Side-chain swaps in a minibinder against a Nocardia decarboxylase

The target is 2-oxo-4-hydroxy-4-carboxy-5-ureidoimidazoline decarboxylase from Nocardia.

Target sequence: MSSRLEWLGSLSLEEAEAQLLTCNASRAWARKMVANRPYADESSLIAAAVTGVTELPWADIQEALDAHPRIGERTAAKHQSEQEAKWSADEQSGATDADAQVKADLAAANVAYEEHFGHVFLIRAAGRSAAEMLSELQIRLGNSVPDEQLVVRRELADITGLRVRKLLDCR

Starting binder sequence: SEEEEDEEEYEELMRKMKAQQMLLFKYARQLYEAREAGDEEKAEKAMEEVEKIIRKMKKLGEKIKKVEERMRARQ

Predicted complex (target, then binder):
Amino acid sequence: MSSRLEWLGSLSLEEAEAQLLTCNASRAWARKMVANRPYADESSLIAAAVTGVTELPWADIQEALDAHPRIGERTAAKHQSEQEAKWSADEQSGATDADAQVKADLAAANVAYEEHFGHVFLIRAAGRSAAEMLSELQIRLGNSVPDEQLVVRRELADITGLRVRKLLDCR
Amino acid sequence: SEEEEDEEEYEELMRKMKAQQMLLFKYARQLYEAREAGDEEKAEKAMEEVEKIIRKMKKLGEKIKKVEERMRARQ
């Protein structure tokens, strides 16, 4: 129905995959989203994007996490586009405005989290302060691996849905 | 009374949890600094302390949950 949805449906397979990879770096996810075109409306597209993440095997979740920047860092992850970098910066604005002590604590906590679980700390940062994210990291650090993977899966699904909506709004 | 004993136990467990969280930040900083310096031995030792703290926090969390359940069940 929207012109943006028609635009996405008109792209070649390669072009559509490239656009969807900016929302989530899992190739399996992006290929499935392209294969399921056309989408009836924006709600259906967002629902498919979110459900698609929740159904991924962990290896594909890990692939997406490997491309995601660490919370509180301004440096772009490997192969990150200018658009992805802008979205990451906007999403993490609360962390970058924190005082030096909170930033240092968050950086140290991120290292401990990554060494403990083997992947970056993922959280939908929009609307949260650095102190709130640090508190959440501490709580989640006490999760079992399976429980934390469930939380990460849900957070990634939410982030992916937001980025697909932003992709549509960009064009 | 049982209510007073549960409340005292809850407060003590919460104090212990907060103490572990403070130690977590201490050793997480040591880990971070060691990784920045490329000192693998120091980083491994700091990570061992972090892992001990994580295990203690898990155990404390389980005990806190049990006390909360007992206090709730008296309602």
């Amino acid at each position: 129905m929207s012109s943006r949805l028609e635009w996405l449906g008109s792209l070649s397979l390669e072009e559509a995959e490239a656009q969807l990879l900016t929302c989530n770096a899992s190739r399996a996810w992006a290929r499935k989203m392209v294969a399921n075109r056309p989408y009836a409306d924006e709600s259906s597209l967002i629902a498919a994007a979110v459900t698609g993440v929740t159904e991924l095997p962990w290896a594909d979740i890990q692939e997406a996490l490997d491309a995601h920047p660490r919370i509180g860092e301004r440096t772009a992850a490997k192969h990150q586009s200018e658009q992805e970098a802008k979205w990451s910066a906007d999403e993490q604005s609360g962390a970058t405005d924190a005082d030096a002590q909170v930033k240092a604590d968050l950086a140290a906590a991120n290292v401990a989290y990554e060494e403990h679980f083997g992947h970056v700390f993922l959280i939908r940062a929009a609307g949260r302060s650095a102190a709130e994210m640090l508190s959440e990291l501490q709580i989640r650090l006490g999760n079992s691996v399976p429980d934390e993977q469930l939380v990460v899966r849900r957070e990634l699904a939410d982030i992916t849905g937001l980025r697909v909506r932003k992709l549509l709004d960009c064009r | 009374s049982e209510e007073e004993e549960d409340e005292e136990e809850y407060e003590e467990l919460m104090r212990k949890m907060k103490a572990q969280q403070m130690l977590l930040f201490k050793y997480a900083r040591q880990l971070y600094e060691a990784r920045e310096a490329g000192d693998e031995e120091k980083a491994e030792k700091a990570m061992e302390e972090v892992e001990k703290i994580i295990r203690k926090m898990k155990k404390l969390g389980e005990k806190i949950k049990k006390v909360e359940e007992r206090m709730r069940a008296r309602q």

All structures and binding outcomes described here are computed predictions, not measurements.

The first design changes binder Leu31 to Phe. The leucine, on helix 1, rests against the target's Val111, Ala112 and Glu115. The swap is predicted to be severely damaging, and the starting sequence remains the incumbent, the best design so far. No reliable binding pose emerges, perhaps because the ring does not fit where leucine does.

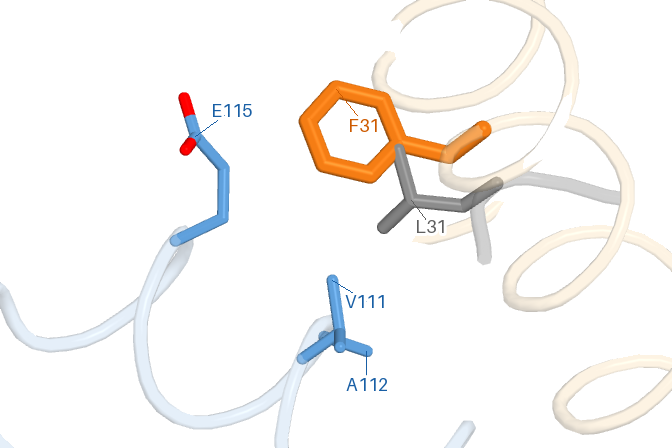
Leu31 to Phe, with the old side chain gray, the new one orange, and target Val111, Ala112 and Glu115 blue. In every panel, a dashed line is a polar contact in that particular model; the text goes by what most predictions agree on, which may be fewer bonds.

The next design combines Gln21 to Tyr, Ala28 to Asn, Arg35 to His and Met57 to His. Gln21 lies against target Gln138, which Met57 only grazes; Ala28 meets target Ala108, and Arg35 forms a salt bridge with target Glu115. A much weaker binder is expected. The complex cannot be modelled with confidence, and no single swap can be blamed.

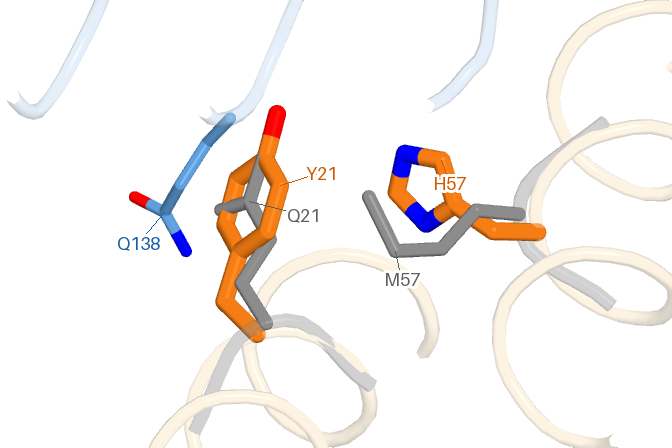
Gln21 to Tyr and Met57 to His near target Gln138, overlaid on the incumbent's pose.

Met57 to His is then tried alone, altering that light touch between helix 2 and target Gln138. It is computed to be highly unfavorable. With no dependable pose the cause is unclear, but this swap would suffice to explain the preceding result.

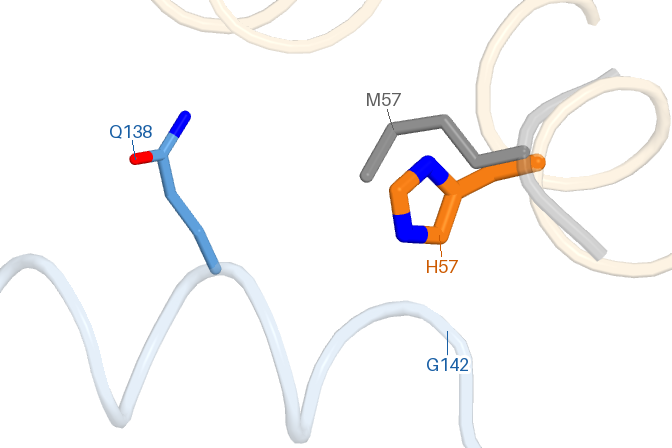
Met57 to His near target Gln138 and Gly142, overlaid on the incumbent's pose.

Another design pairs Phe25 to Pro with Glu51 to Leu. The phenylalanine covers target Leu134 and Gln138, while the glutamate touches and hydrogen-bonds to target His116. The pair is predicted to be very damaging. The binder finds no settled position; proline may distort helix 1, and leucine cannot supply the hydrogen bond.

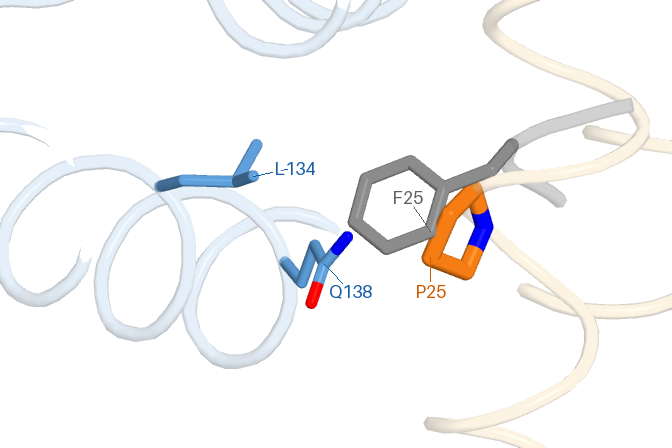
Phe25 to Pro beside target Leu134 and Gln138.

Swapping Lys16 to Glu reverses a binder charge that has no steady contact with the target. The change is predicted to be tolerated, without gain, and is not kept. Glutamate makes no lasting contact either, which probably explains the indifference.

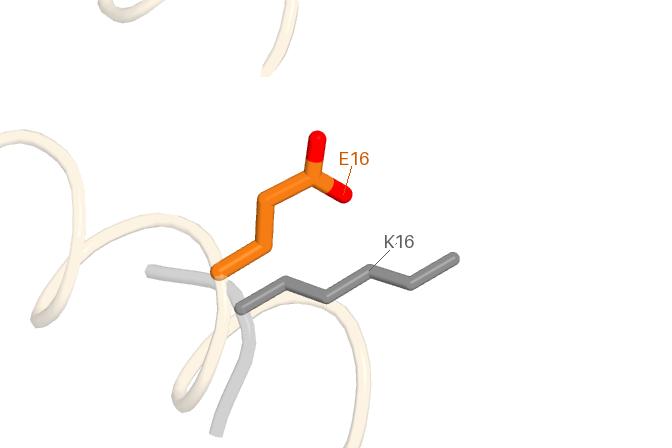
Lys16 to Glu, with no target residue near enough to show.

Leu31 to His returns to the side chain seated on target Val111, Ala112 and Glu115. This design is expected to be a far weaker binder. Like the phenylalanine version it has no credible pose, suggesting that the site prefers an aliphatic side chain to a flat ring.

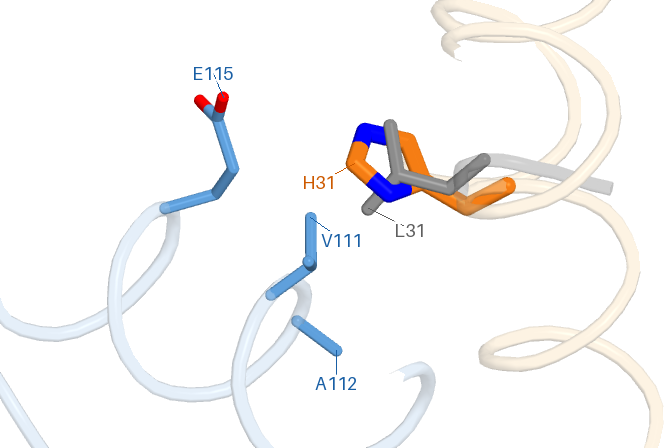
Leu31 to His against target Val111, Ala112 and Glu115.

One position along, Tyr32 to Gln replaces a ring that spans target Ala107, Ala108 and Val111. The swap is predicted to be advantageous, and this design becomes the incumbent. Glutamine packs against Val111 alone. The contacts do not explain the gain, though a flexible polar group may suit a partly exposed site.

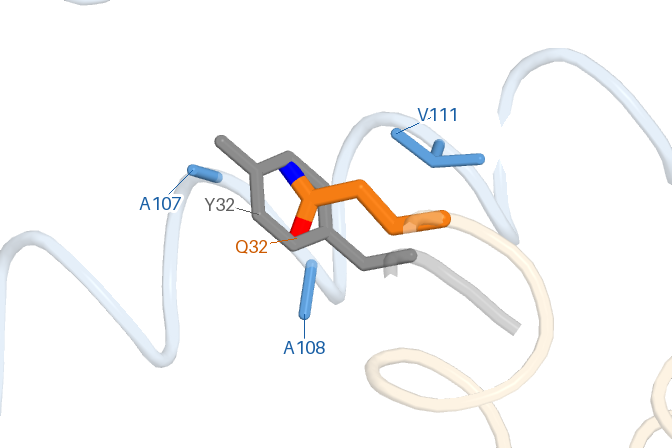
Tyr32 to Gln beside target Ala107, Ala108 and Val111.

With Gln32 carried forward, the next design makes Met47 to Glu and Glu51 to His. The methionine leans on target Glu115 and His116, and the glutamate hydrogen-bonds to that histidine. The result is computed to be strongly unfavorable. No trustworthy pose remains, plausibly because a new acid faces target Glu115 while the partner of His116 is replaced.

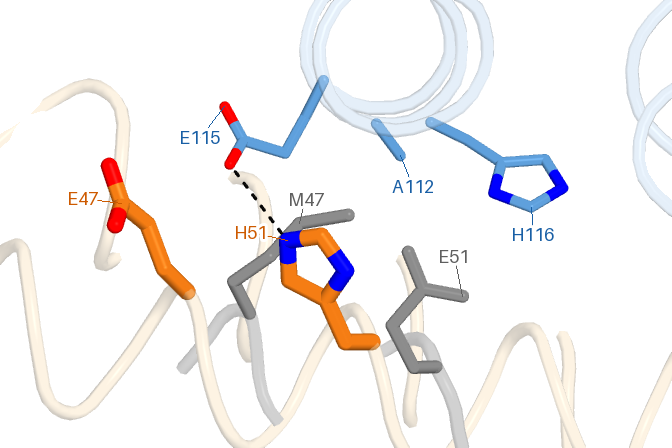
Met47 to Glu and Glu51 to His near target Ala112, Glu115 and His116.

Arg29 to Asp alters a binder residue that brushes target Gln101, Ala104, Asp105 and Ala108. A weaker binder is expected, so arginine stays. The aspartate keeps only a faint touch on Ala108, and its charge may be repelled by Asp105.

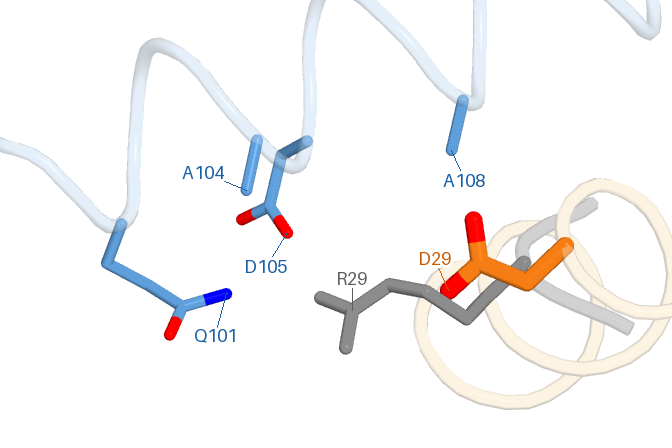
Arg29 to Asp near target Gln101, Ala104, Asp105 and Ala108.

Gln32 to His and Glu51 to Asn come together, changing the contact with target Val111 and the hydrogen bond to target His116, respectively. They are predicted to be heavily damaging. The binder's placement becomes uncertain. Asparagine may be too short to reach His116, but neither swap is tested alone.

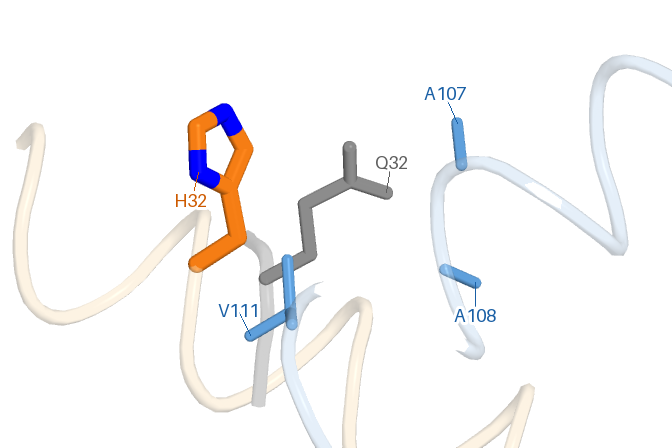
Gln32 to His beside target Ala107, Ala108 and Val111.

Gln32 to Glu puts a charge on the side chain lying against target Val111, with little change of shape. This is computed to be unfavorable. Glutamate only skims Val111; binder Met47 loses its packing on target His116, while binder Leu24 gains contact with target Ala112. A carboxylate probably pays more than an amide to shed water beside a nonpolar surface.

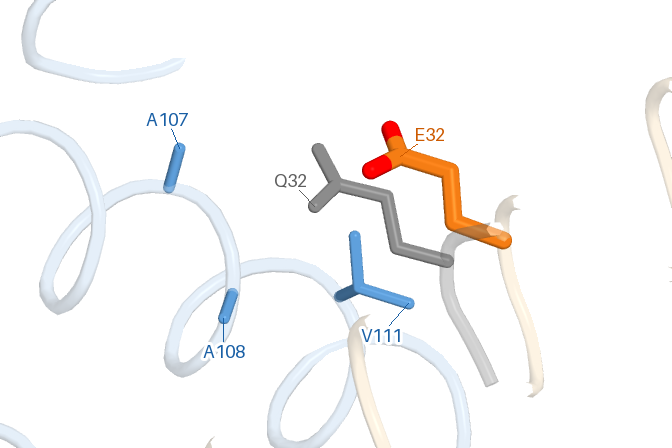
Gln32 to Glu beside target Ala107, Ala108 and Val111.

The following design joins Phe25 to Thr with Lys58 to Gln. In the incumbent, the ring contacts target Asp105, Leu134 and Gln138, and the lysine just reaches target Gly142. The pair is predicted to be highly advantageous, and both swaps enter the incumbent. Thr25 touches Asp105 and hydrogen-bonds to Gln138, while Gln58 settles onto Gly142. A polar side chain may better match the polar neighbors of position 25, although either swap could account for the gain.

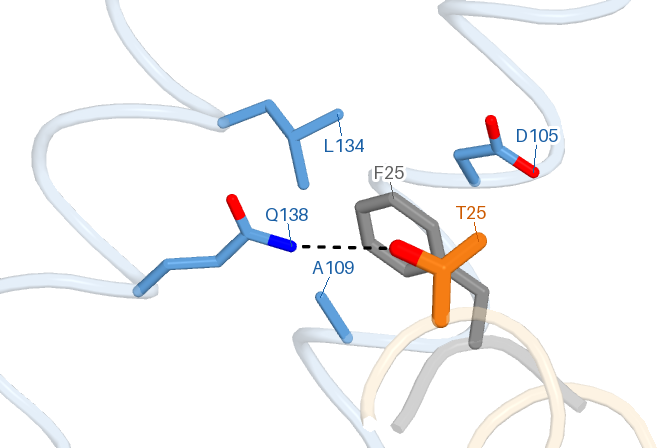
Phe25 to Thr among target Asp105, Ala109, Leu134 and Gln138.

Next come Gln21 to Thr, Leu24 to Asp, Ala28 to Trp and Met57 to Ser. Gln21 contacts target Gln138, with a backbone hydrogen bond, and Met57 grazes the same residue. Leu24 sits on target Gln138 and Leu141, and Ala28 on target Ala108. The design is expected to bind far more weakly. It yields no convincing complex; a charge against Leu141 and a bulky ring in alanine's place are both plausible causes.

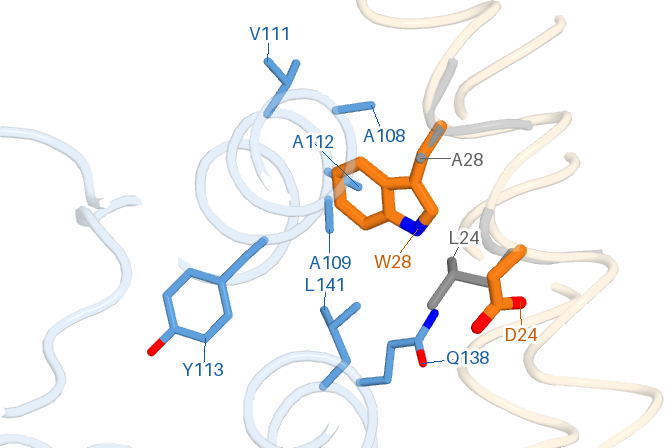
Ala28 to Trp and Leu24 to Asp, overlaid on the incumbent's pose, near target residues including Ala108, Ala112, Gln138 and Leu141.

A related design makes Gln21 to Ala, Ala28 to Phe, Arg35 to Tyr and Met57 to Lys. It revisits the contacts with target Gln138 and Ala108, along with the salt bridge from Arg35 to target Glu115. The combination is computed to be very unfavorable. Ala21 keeps the backbone hydrogen bond, Lys57 still grazes Gln138, and Tyr35 touches target Val111 and hydrogen-bonds to Glu115. Phe28 reaches target Ala108, Ala109, Ala112, Leu134, Gln138 and Leu141. Yet binder Leu24, Leu31 and Gln32 lose their packing on target Leu141, Glu115 and Val111, respectively. The new rings may gain their contacts by lifting their neighbors away.

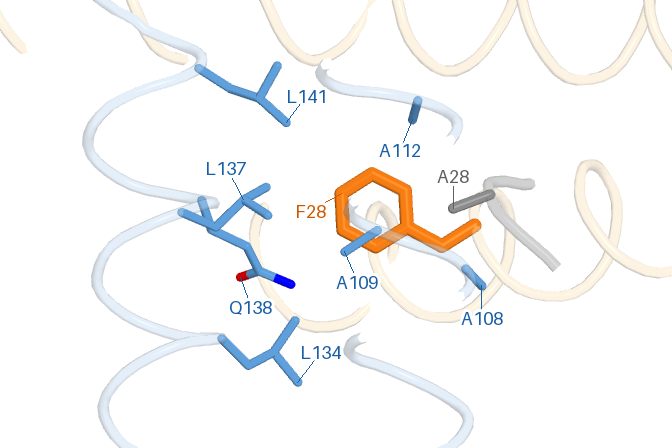
Ala28 to Phe among target Ala108, Ala109, Ala112, Leu134, Leu137, Gln138 and Leu141.

Another set comprises Met14 to Val, Thr25 to Gln, Gln32 to Tyr and Gln58 to Tyr. Met14 has no steady partner, Thr25 links target Asp105 and Gln138, Gln32 lies on target Ala108 and Val111, and Gln58 on target Gly142. A stronger binder is expected, and it becomes the incumbent. Gln25 keeps threonine's interactions and adds a hydrogen bond to the backbone of Asp105. Tyr32 again spans target Ala107, Ala108 and Val111, Tyr58 meets target Ser144, and binder Met57 now rests on Gly142. Val14 makes no steady contact. The added hydrogen bond may help, but no swap is isolated, so the return of Tyr32 need not itself be a gain.

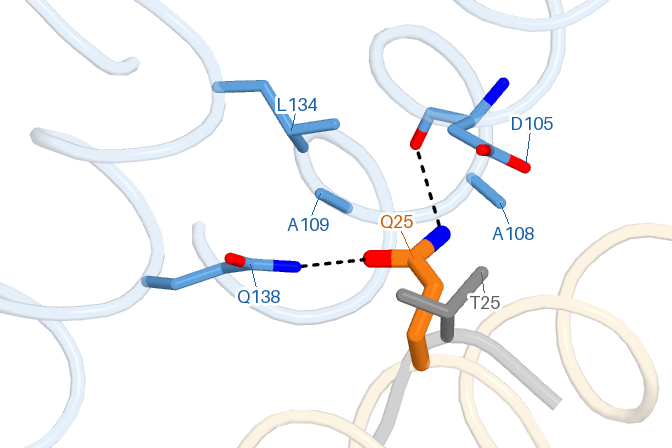
Thr25 to Gln among target Asp105, Ala108, Ala109, Leu134 and Gln138.

On this background, Arg29 to Ile is paired with Met57 to Thr. The arginine now forms a salt bridge with target Asp105, and the methionine covers target Gly142. The swaps are predicted to be seriously damaging. The pose shifts: Ile29 meets target Ala47, Thr57 has no steady contact, and binder Gln25 and Tyr58 lose their packing on target Asp105 and Ser144. Removing a hold on each helix may let the binder slide.

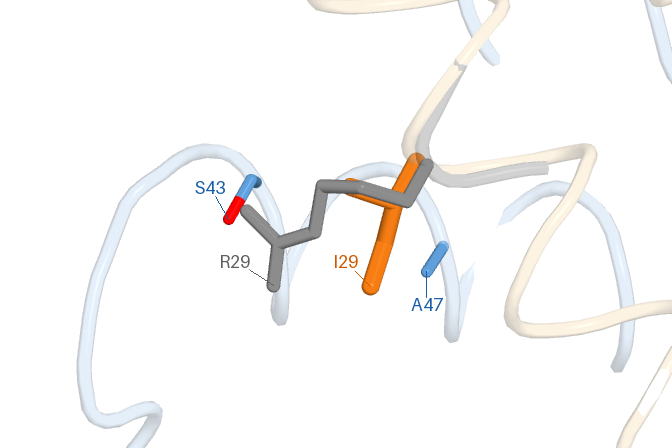
Arg29 to Ile near target Ser43 and Ala47, with the incumbent overlaid on the new pose.

Arg29 to Lys, made with Lys63 to Gln, also changes the partner of target Asp105; binder Lys63 has no regular contact. This design is predicted to be tolerated, about level with the incumbent, which stays. Lys29 only brushes target Ala108, and Gln63 remains free. Positive charge near Asp105 may therefore matter more than the salt bridge itself.

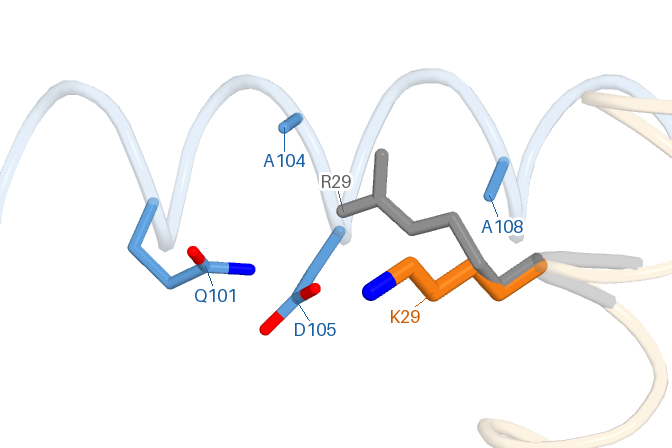
Arg29 to Lys near target Gln101, Ala104, Asp105 and Ala108.

A further design combines Arg29 to Ile, Glu51 to Tyr, Ile54 to His and Met57 to Leu. On the target, Arg29 pairs with Asp105, Glu51 hydrogen-bonds to His116, Ile54 lies against His116 and Leu141, and Met57 meets Gly142. The outcome is computed to be strongly unfavorable. No reliable pose is found, perhaps because polar pairing and nonpolar packing are disturbed together.

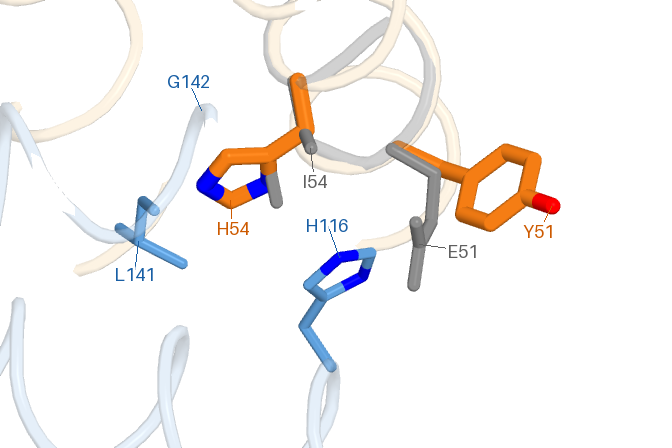
Ile54 to His and Glu51 to Tyr near target His116, Leu141 and Gly142, overlaid on the incumbent's pose.

The best design overall is thus the incumbent carrying Val14, Gln25 and Tyr58, with position 32 restored to tyrosine. Its interface is modelled with confidence, and it is expected to be a much stronger binder than the starting design.

Final binder sequence: SEEEEDEEEYEELVRKMKAQQMLLQKYARQLYEAREAGDEEKAEKAMEEVEKIIRKMYKLGEKIKKVEERMRARQ

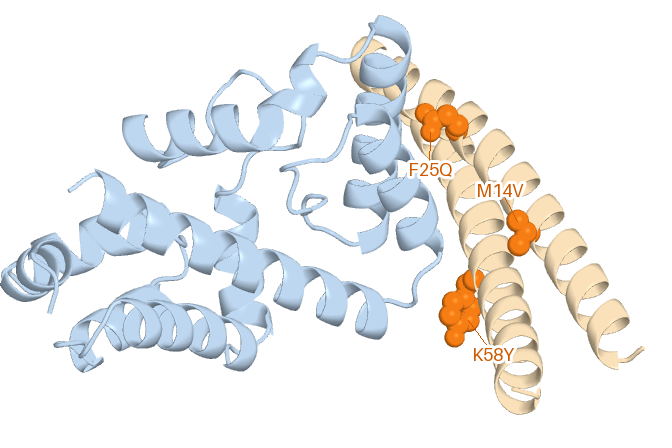
The final complex, with the target pale blue, the binder pale orange, and side chains that differ from the start as orange spheres.

Against this target, the predictions favor a compact nonpolar center. Binder Leu24, Ala28 and Leu31 meet target Leu141, Ala108 and the Val111 region, while binder Met47, Ile54 and Met57 cover target His116, Leu141 and Gly142. Around that center they favor matched polar groups: glutamine or threonine at binder position 25 between target Asp105 and Gln138, a positive residue at 29, Arg35 opposite target Glu115, and Glu51 opposite target His116. Gln21 is retained against target Gln138, and glutamine or tyrosine appears at both 32 and 58 in the leading designs. Many of these preferences rest on combined swaps.

The clearest things to avoid, each predicted from a single swap, are phenylalanine or histidine at binder position 31, histidine at 57, and an acid at 29 or 32. Combined swaps also argue against enlarging Ala28 or replacing Glu51.